The starting design was a 64-residue minibinder with three helices at the interface, modelled against a TIGR03085 family metal-binding protein from Propionibacteriaceae.

Target sequence: MARSERRELCELMTTLGPDAPTLCEGWTAHHLAAHLHIRESDPLATVGVVMPFLKITDKRMHKLMTEMSFDDLVELVAKGPTGLSPFRIPVVDAKANSAEFFVHHEDLRRGGPYPVGPRVLPPQTDEILWNTAVGMAGFRLRKAKVGIILQRVRDGRVSDEQALVATGRTPVTVTGEPGELLLWLFGRESAAQVQLTGPANGLARVRSISLAI

Starting design: SSDVNYLAAVFNAVENPEELEKFIQLILKRQGGKLSEMIKDMIESTLERLGPEARRRNGKYLKL

The predicted pose of the binder on its target:
Amino acid sequence: MARSERRELCELMTTLGPDAPTLCEGWTAHHLAAHLHIRESDPLATVGVVMPFLKITDKRMHKLMTEMSFDDLVELVAKGPTGLSPFRIPVVDAKANSAEFFVHHEDLRRGGPYPVGPRVLPPQTDEILWNTAVGMAGFRLRKAKVGIILQRVRDGRVSDEQALVATGRTPVTVTGEPGELLLWLFGRESAAQVQLTGPANGLARVRSISLAI
Amino acid sequence: SSDVNYLAAVFNAVENPEELEKFIQLILKRQGGKLSEMIKDMIESTLERLGPEARRRNGKYLKL
Repeated sequence: MARSERRELCELMTTLGPDAPTLCEGWTAHHLAAHLHIRESDPLATVGVVMPFLKITDKRMHKLMTEMSFDDLVELVAKGPTGLSPFRIPVVDAKANSAEFFVHHEDLRRGGPYPVGPRVLPPQTDEILWNTAVGMAGFRLRKAKVGIILQRVRDGRVSDEQALVATGRTPVTVTGEPGELLLWLFGRESAAQVQLTGPANGLARVRSISLAI
Repeated sequence: SSDVNYLAAVFNAVENPEELEKFIQLILKRQGGKLSEMIKDMIESTLERLGPEARRRNGKYLKL
């Protein structure tokens, strides 16, 4: 999964060029390529984002974009890192990269003025995205104070697969394909093709949560 | 926020208490022995997912 998503994203970057918009506000394909390279070369830099005075990642992106051509940067992203991850947990790296490259592949696919619909994904990819969405929901929705259920759509049909991902009163159900649920959880709410159902007060609460943080 | 999502994906990919502790130690080394409230929230959520053994082993880090 991670390798195919990496390849397809880099091919799309090359096709669309450095100025192509993304779902990440203010980011072009050039910004996205710089971000991905920095992320993979220093994954622990993500810890610094939670510190208000640490805009080091933005400065590193800007410097990289001025020092390296877009085509060379896309080539670096396509090849990936040459050493072991600083996390030194290969399974963790593979899963996190799968989520990262899937979401940013969609950020570029859907970044233009005319939204593009969900891709048809291999069954194995769909399972990885479902497990990732359920797990990520625990982090993102932990403080929602309203019950939240993820309802899986499988092959265009609402399945019997669901997960209670936040406890609270009057549960809200978020229904969608696994990739769409993950996009919603990653703050791509306007682009994600999900349906929210439940009591009006629960819906208002869920929509007030900042998933973009 | 993209960095926050990646970090959360790393925590979600952790499968056992030993992996969790290794990751916490790497963060502590990078952050001078401190953990932000957001990282503590991610650890807490991971402990809930992994169960009581993980909480016994790694619950101490929530008190930093």

Every structure here, and every gain, loss or lack of change in binding, was computed rather than measured.

The binder's first helix made the broadest contact. Its S2 hydrogen-bonded to target H35 and H104, its N5 reached target R140 and F186, and its Y6 lay among target R39, F87, A96 and E100. The second helix rested against target L44, V47, F87 and I89, a hydrophobic group. The third ran past target V50 and F139 and presented acidic side chains to target R142 and K143. Each mutant carried one substitution in the binder and was compared with the current lead, which at first was the starting design.

## Mutant 1: S1M

S1M, at the binder's N-terminus, left predicted binding about the same. The serine had hydrogen-bonded to the backbone of target A212, whereas the methionine found no lasting partner. Binder S2 and N5 also lost some of their hydrogen bonding, apparently at little cost. The starting design remained the current lead.

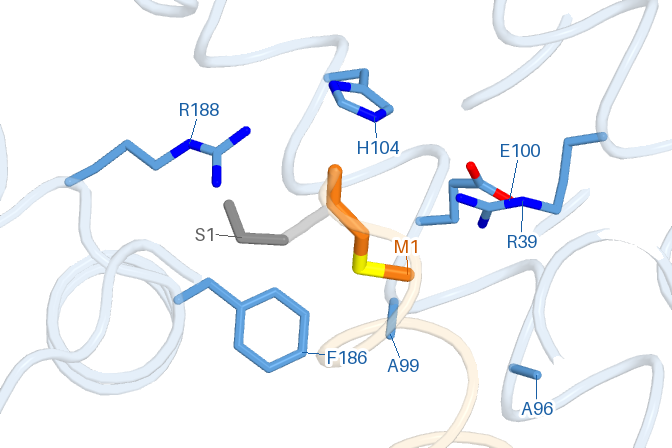
Binder substitution S1M near target R39, E100, H104 and F186, with the old side chain in gray (overlaid on the new pose), the new one in orange and target residues in blue. Only one of the repeated predictions is pictured each time, with dashes for its possible hydrogen bonds; the text goes by what most predictions agree on, which may be fewer bonds.

## Mutant 2: N5Y

With N5Y in the first helix, the binder was predicted to bind more weakly. The asparagine had hydrogen-bonded to target R140 and to the backbone of target F186. The tyrosine could not be placed reliably, so any explanation is an inference: a bulky ring probably could not reproduce the bonds of a compact amide. Asparagine stayed.

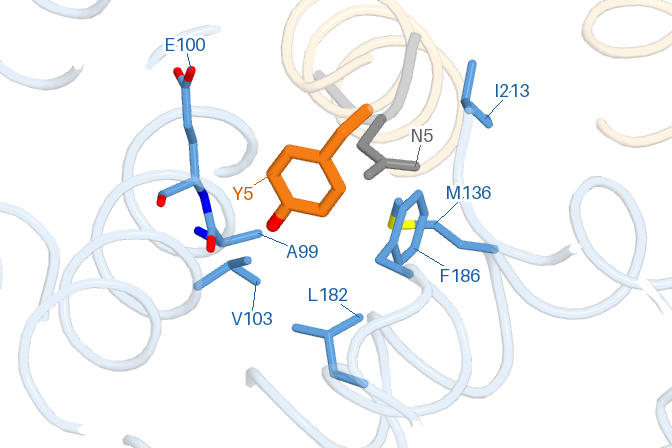
Binder substitution N5Y, with target E100, M136, F186 and I213.

## Mutant 3: Y6V

The next substitution, Y6V, gave a mutant predicted to bind far more weakly, and it was dropped. The tyrosine had extended from the first helix to target R39, F87, A96 and E100, while the valine's position was uncertain. Losing the ring's broad surface may have mattered, as may valine's lack of a polar group and its modest tendency to form helices.

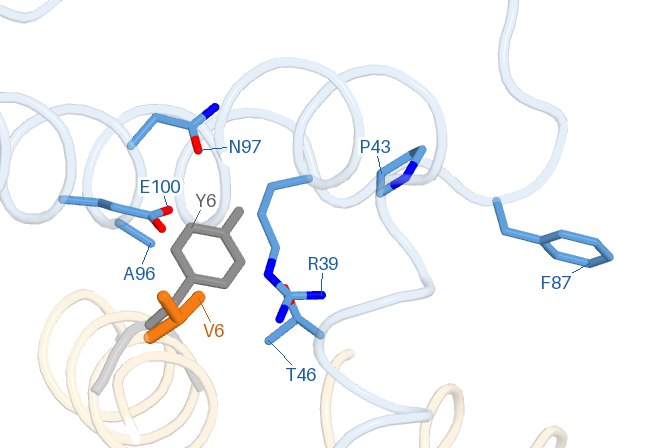
Binder substitution Y6V among target R39, F87, A96 and E100.

## Mutant 4: S1V

S1V made no appreciable difference to predicted binding. The valine gave up the serine's hydrogen bond to target A212 and only grazed target L54 and I213. Binder S2 lost its hydrogen bonds, while binder A9 and N12 gained contact with target M136 and binder D41 paired with target R142. These shifts may have offset one another. The substitution was not kept.

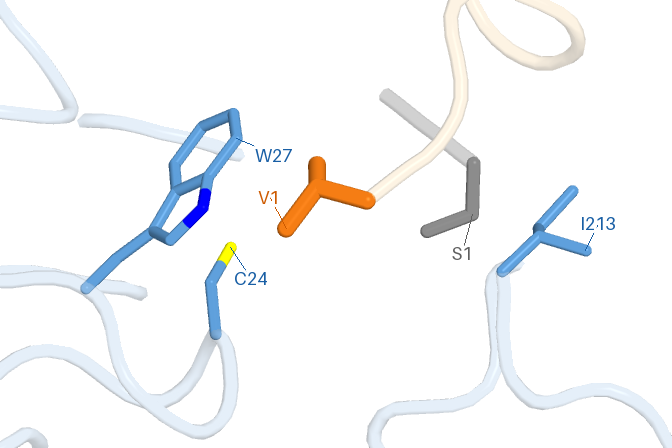
Binder substitution S1V near target C24, W27 and I213, with the old binder overlaid on the new pose.

## Mutant 5: R30H

In the second helix, R30H was predicted to be roughly neutral for binding. The histidine stayed against target L44 but lacked the arginine's salt bridge to target D42, suggesting that this bridge contributed little. Elsewhere, binder I39 met target V50 and binder D41 paired with target R142, while binder S2 and D3 lost polar links to target R39. The current lead was unchanged.

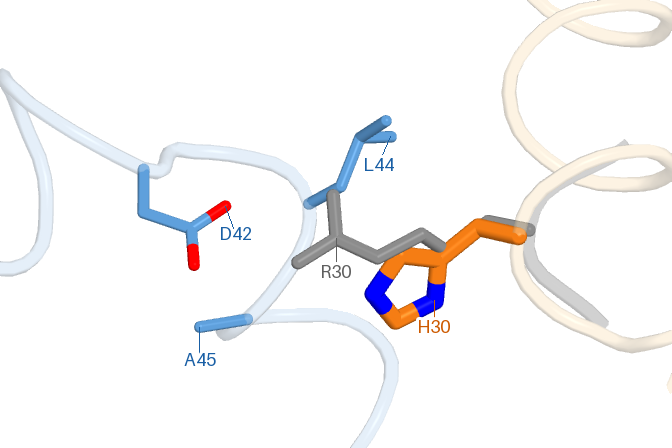
Binder substitution R30H beside target D42, L44 and A45.

## Mutant 6: L26Y

The L26Y mutant, also altered in the second helix, was predicted to bind more weakly and was set aside. The leucine had made hydrophobic contact with target F87. No dependable placement emerged for the tyrosine, though a longer, stiffer side chain with a polar tip may have fitted poorly in that space.

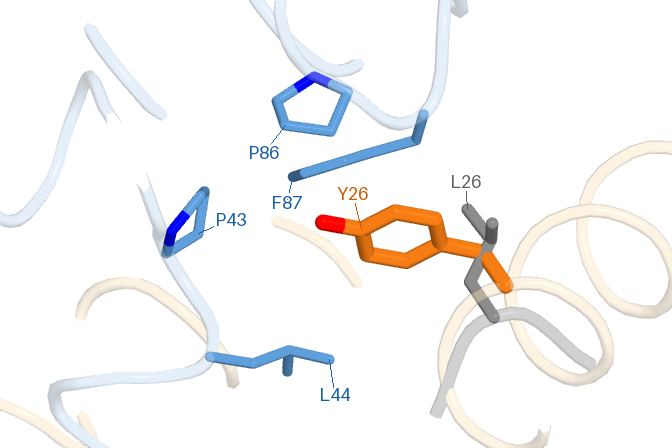
Binder substitution L26Y, with target P43, L44, P86 and F87.

## Mutant 7: S2E

With S2E at the start of the first helix, the binder was predicted to bind far more tightly. The serine had hydrogen-bonded to target H35 and H104 and, through its backbone, to target R39. The longer glutamate lay against target C24, W27 and H104 and formed a salt bridge with target R188. Binder Y6 also gained a hydrogen bond to target R39.

There were apparent costs. The new carboxylate sat near the like charge of target D107, binder D3 lost its salt bridge to target R39, and binder F11 and N12 lost contact with target F139. The added reach and charge pairing seem to have outweighed these, and the mutant became the current lead.

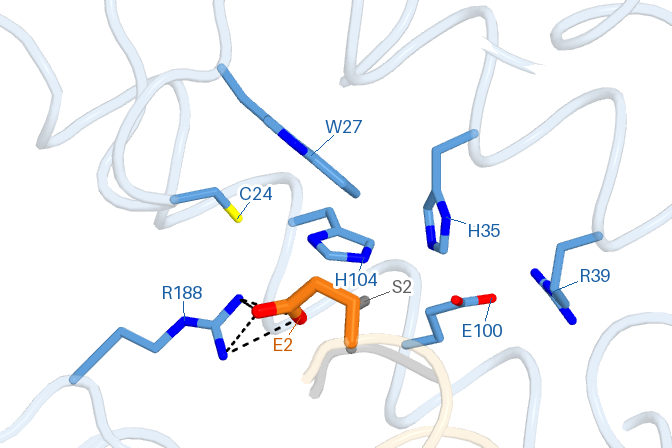
Binder substitution S2E among target C24, W27, H35, H104 and R188.

## Mutant 8: E2T

Changing the same position again, with E2T, gave a mutant predicted to bind far more weakly than the current lead. The threonine touched target H35, but the contacts with target C24, W27 and H104 and the bridge to target R188 were gone. Serine and threonine are both short and neutral, so this site appeared to reward length, negative charge or both. Glutamate was retained.

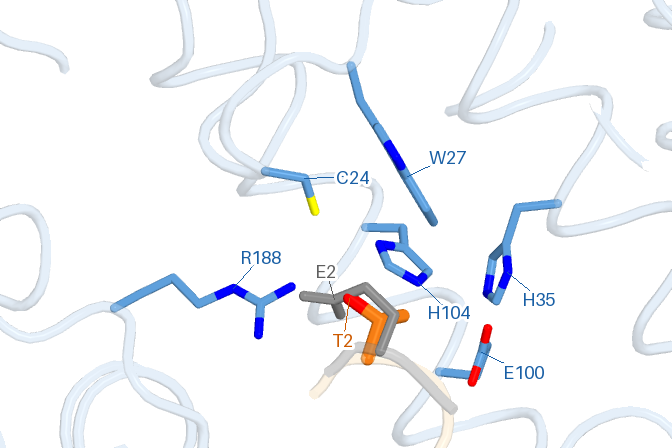
Binder substitution E2T, with target C24, W27, H35, H104 and R188.

## Mutant 9: E44D

Predicted binding held steady with E44D, in the third helix. The glutamate had rested against target R142, and the shorter aspartate formed a salt bridge with it, while binder S45 gained contact with target F139. A salt bridge can add little when both charges are already well served by water, which may have been the case here. The substitution was not carried forward.

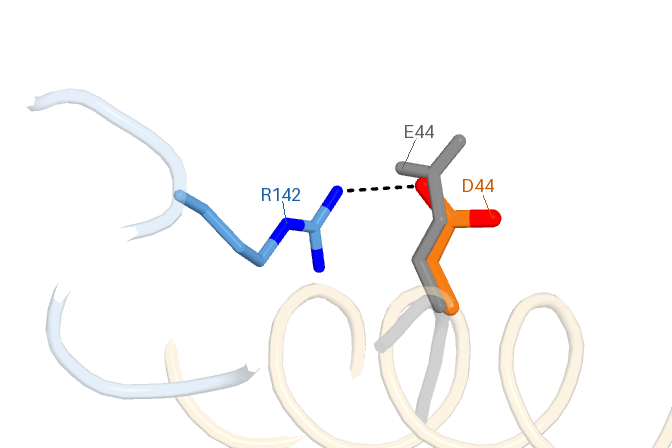
Binder substitution E44D beside target R142.

## Mutant 10: N5E

The N5E mutant was predicted to bind more weakly. The glutamate still touched target F186 and gained a salt bridge with target R188, but it lost the asparagine's hydrogen bonds to target R140 and the F186 backbone. Packing around target M136 and F139 shifted, and binder D41 lost its bridge to target K143. Together with N5Y, this suggested a need for asparagine's small amide, which can both donate and accept hydrogen bonds. The current lead kept N5.

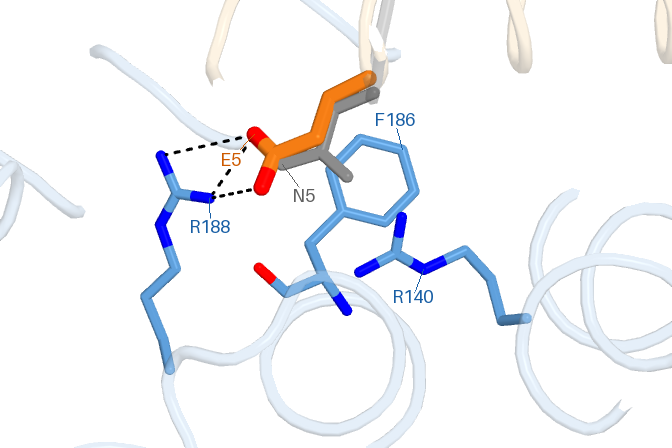
Binder substitution N5E, with target R140, F186 and R188.

## Mutant 11: Y6D

With Y6D, the binder was predicted to bind about as tightly as the current lead. The aspartate lost the tyrosine's contact with target F87 and its hydrogen bond to target R39, but it hydrogen-bonded to target H35. It also stayed against target R39 and E100, despite the latter's like charge. Binder D3 gained a hydrogen bond to target T57 and binder V4 met target F139, while binder D41 lost its bridge to target K143.

An aromatic ring was therefore dispensable in this setting. Polar contacts may have compensated in a way valine's could not, although Y6V was tested without S2E and the comparison is imperfect. Tyrosine remained.

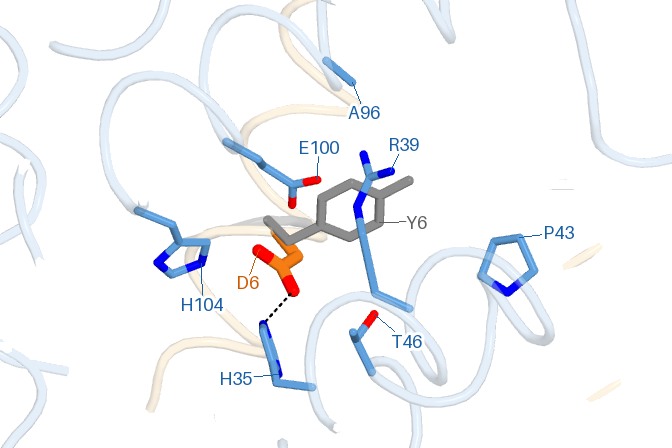
Binder substitution Y6D among target H35, R39 and E100.

## Mutant 12: D41E

Lengthening an acidic side chain in the third helix, with D41E, produced a mutant predicted to bind more tightly. The aspartate had paired with target K143, whereas the glutamate lay along target R142 and formed its salt bridge there. Binder M38 and S45 also gained contact with target F139, and binder V4 with target I213. The extra methylene plausibly let the charges pair while the helix settled against the target. This mutant, carrying S2E and D41E, became the current lead.

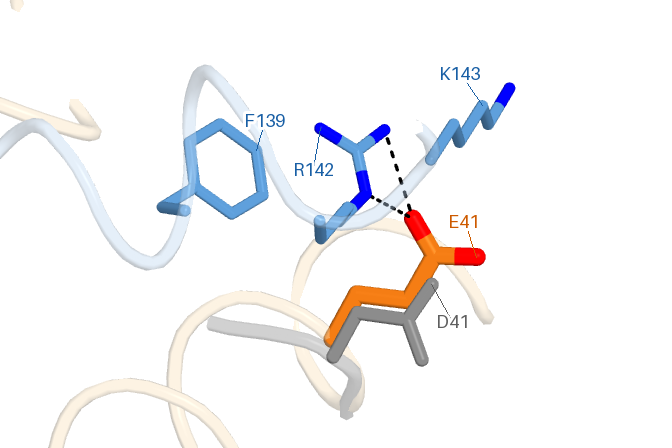
Binder substitution D41E, with target F139, R142 and K143.

## Mutant 13: E15D

E15D, in the loop after the first helix, had no clear effect on predicted binding and was not adopted. Both acids formed a salt bridge with target K95. A loop and a flexible lysine could probably absorb the difference in length.

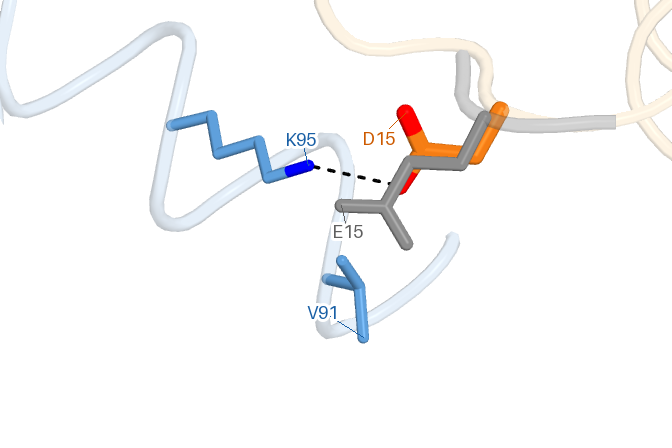
Binder substitution E15D beside target V91 and K95.

## Mutant 14: M38I

The M38I mutant roughly matched the current lead in predicted binding. From the third helix, the methionine had touched both target V50 and F139, while the shorter, branched isoleucine reached only F139. Hydrophobic contact with that ring may have been sufficient. Methionine was kept.

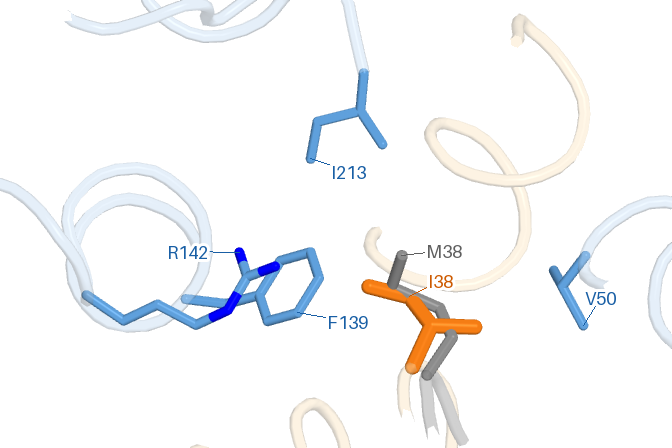
Binder substitution M38I, with target V50, F139, R142 and I213.

## Mutant 15: N12G

Removing a side chain late in the first helix, with N12G, gave a mutant predicted to bind more tightly. The asparagine had pressed against target G135 and M136, which the glycine only brushed, and binder R49 gained a hydrogen bond to the backbone of target G135. Glycine usually destabilizes a helix, but here it may have cleared room for the arginine to reach the target. N12G joined S2E and D41E in the current lead.

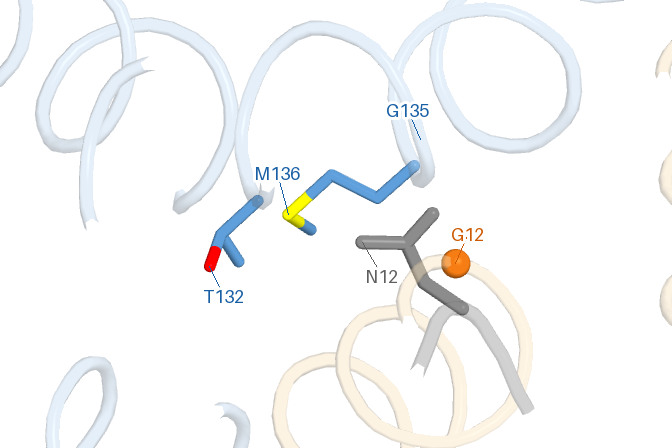
Binder substitution N12G near target T132, G135 and M136.

## Mutant 16: S36P

S36P, in the loop before the third helix, left predicted binding essentially where it was. The serine had only skimmed target V50 and M51, while the proline sat against target V47 and M51. The contacts did not explain why this fuller hydrophobic packing brought no gain. Serine stayed.

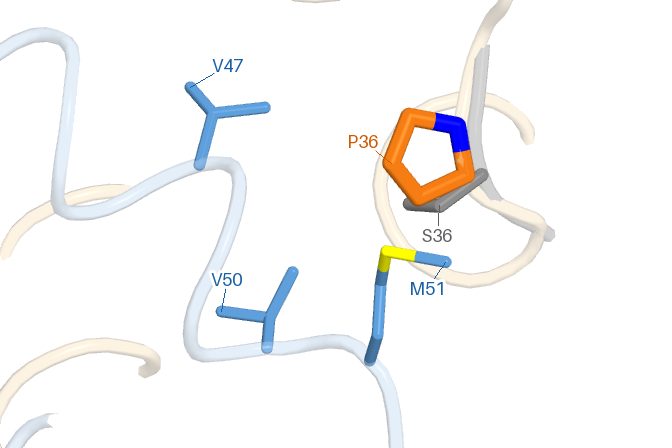
Binder substitution S36P, with target V47, V50 and M51.

## Mutant 17: R30K

The R30K mutant was predicted to bind about as well as the current lead and did not replace it. Like histidine earlier, lysine kept the contact with target L44 and lost the salt bridge to target D42, again suggesting that the bridge was expendable. Binder E41 gained packing against target R142, and binder I39 lost contact with target V47.

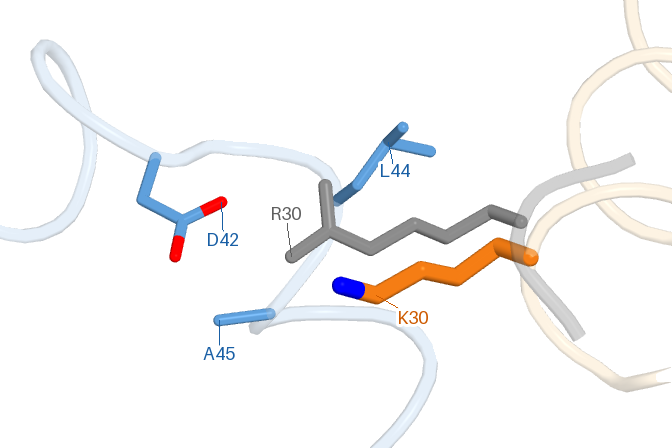
Binder substitution R30K beside target D42, L44 and A45.

## The final design and the target's preferences

The best design in the series combined S2E, N12G and D41E. It was predicted to bind far more tightly than the starting design, and its interface was modelled with confidence.

Final design: SEDVNYLAAVFGAVENPEELEKFIQLILKRQGGKLSEMIKEMIESTLERLGPEARRRNGKYLKL

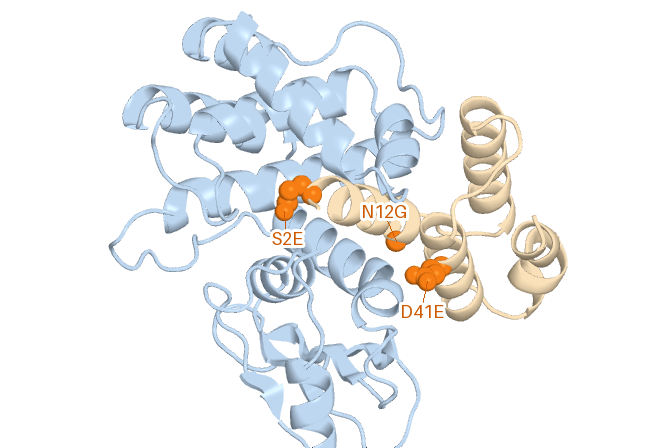
The whole final complex, with the target in pale blue, the binder in pale orange and the side chains that differ from the start as orange spheres.

The predictions favored a binder anchored by the beginning of its first helix. Binder position 2 did best with glutamate, long enough to lie against target C24, W27 and H104 and pair with target R188. Position 5 favored asparagine, hydrogen-bonded to target R140 and F186. Position 6 accepted tyrosine or aspartate, both capable of hydrogen bonding, and position 12 did better with glycine than with asparagine opposite target G135.

Farther along the binder, the predictions favored leucine over tyrosine at position 26, near target F87 and R88, and glutamate over aspartate at position 41, beside target F139 and R142. Binder positions 1, 15, 30, 36, 38 and 44 tolerated the substitutions tried. The choices to avoid, on these predictions, were a short neutral side chain at binder position 2, tyrosine or glutamate at 5, valine at 6 and tyrosine at 26.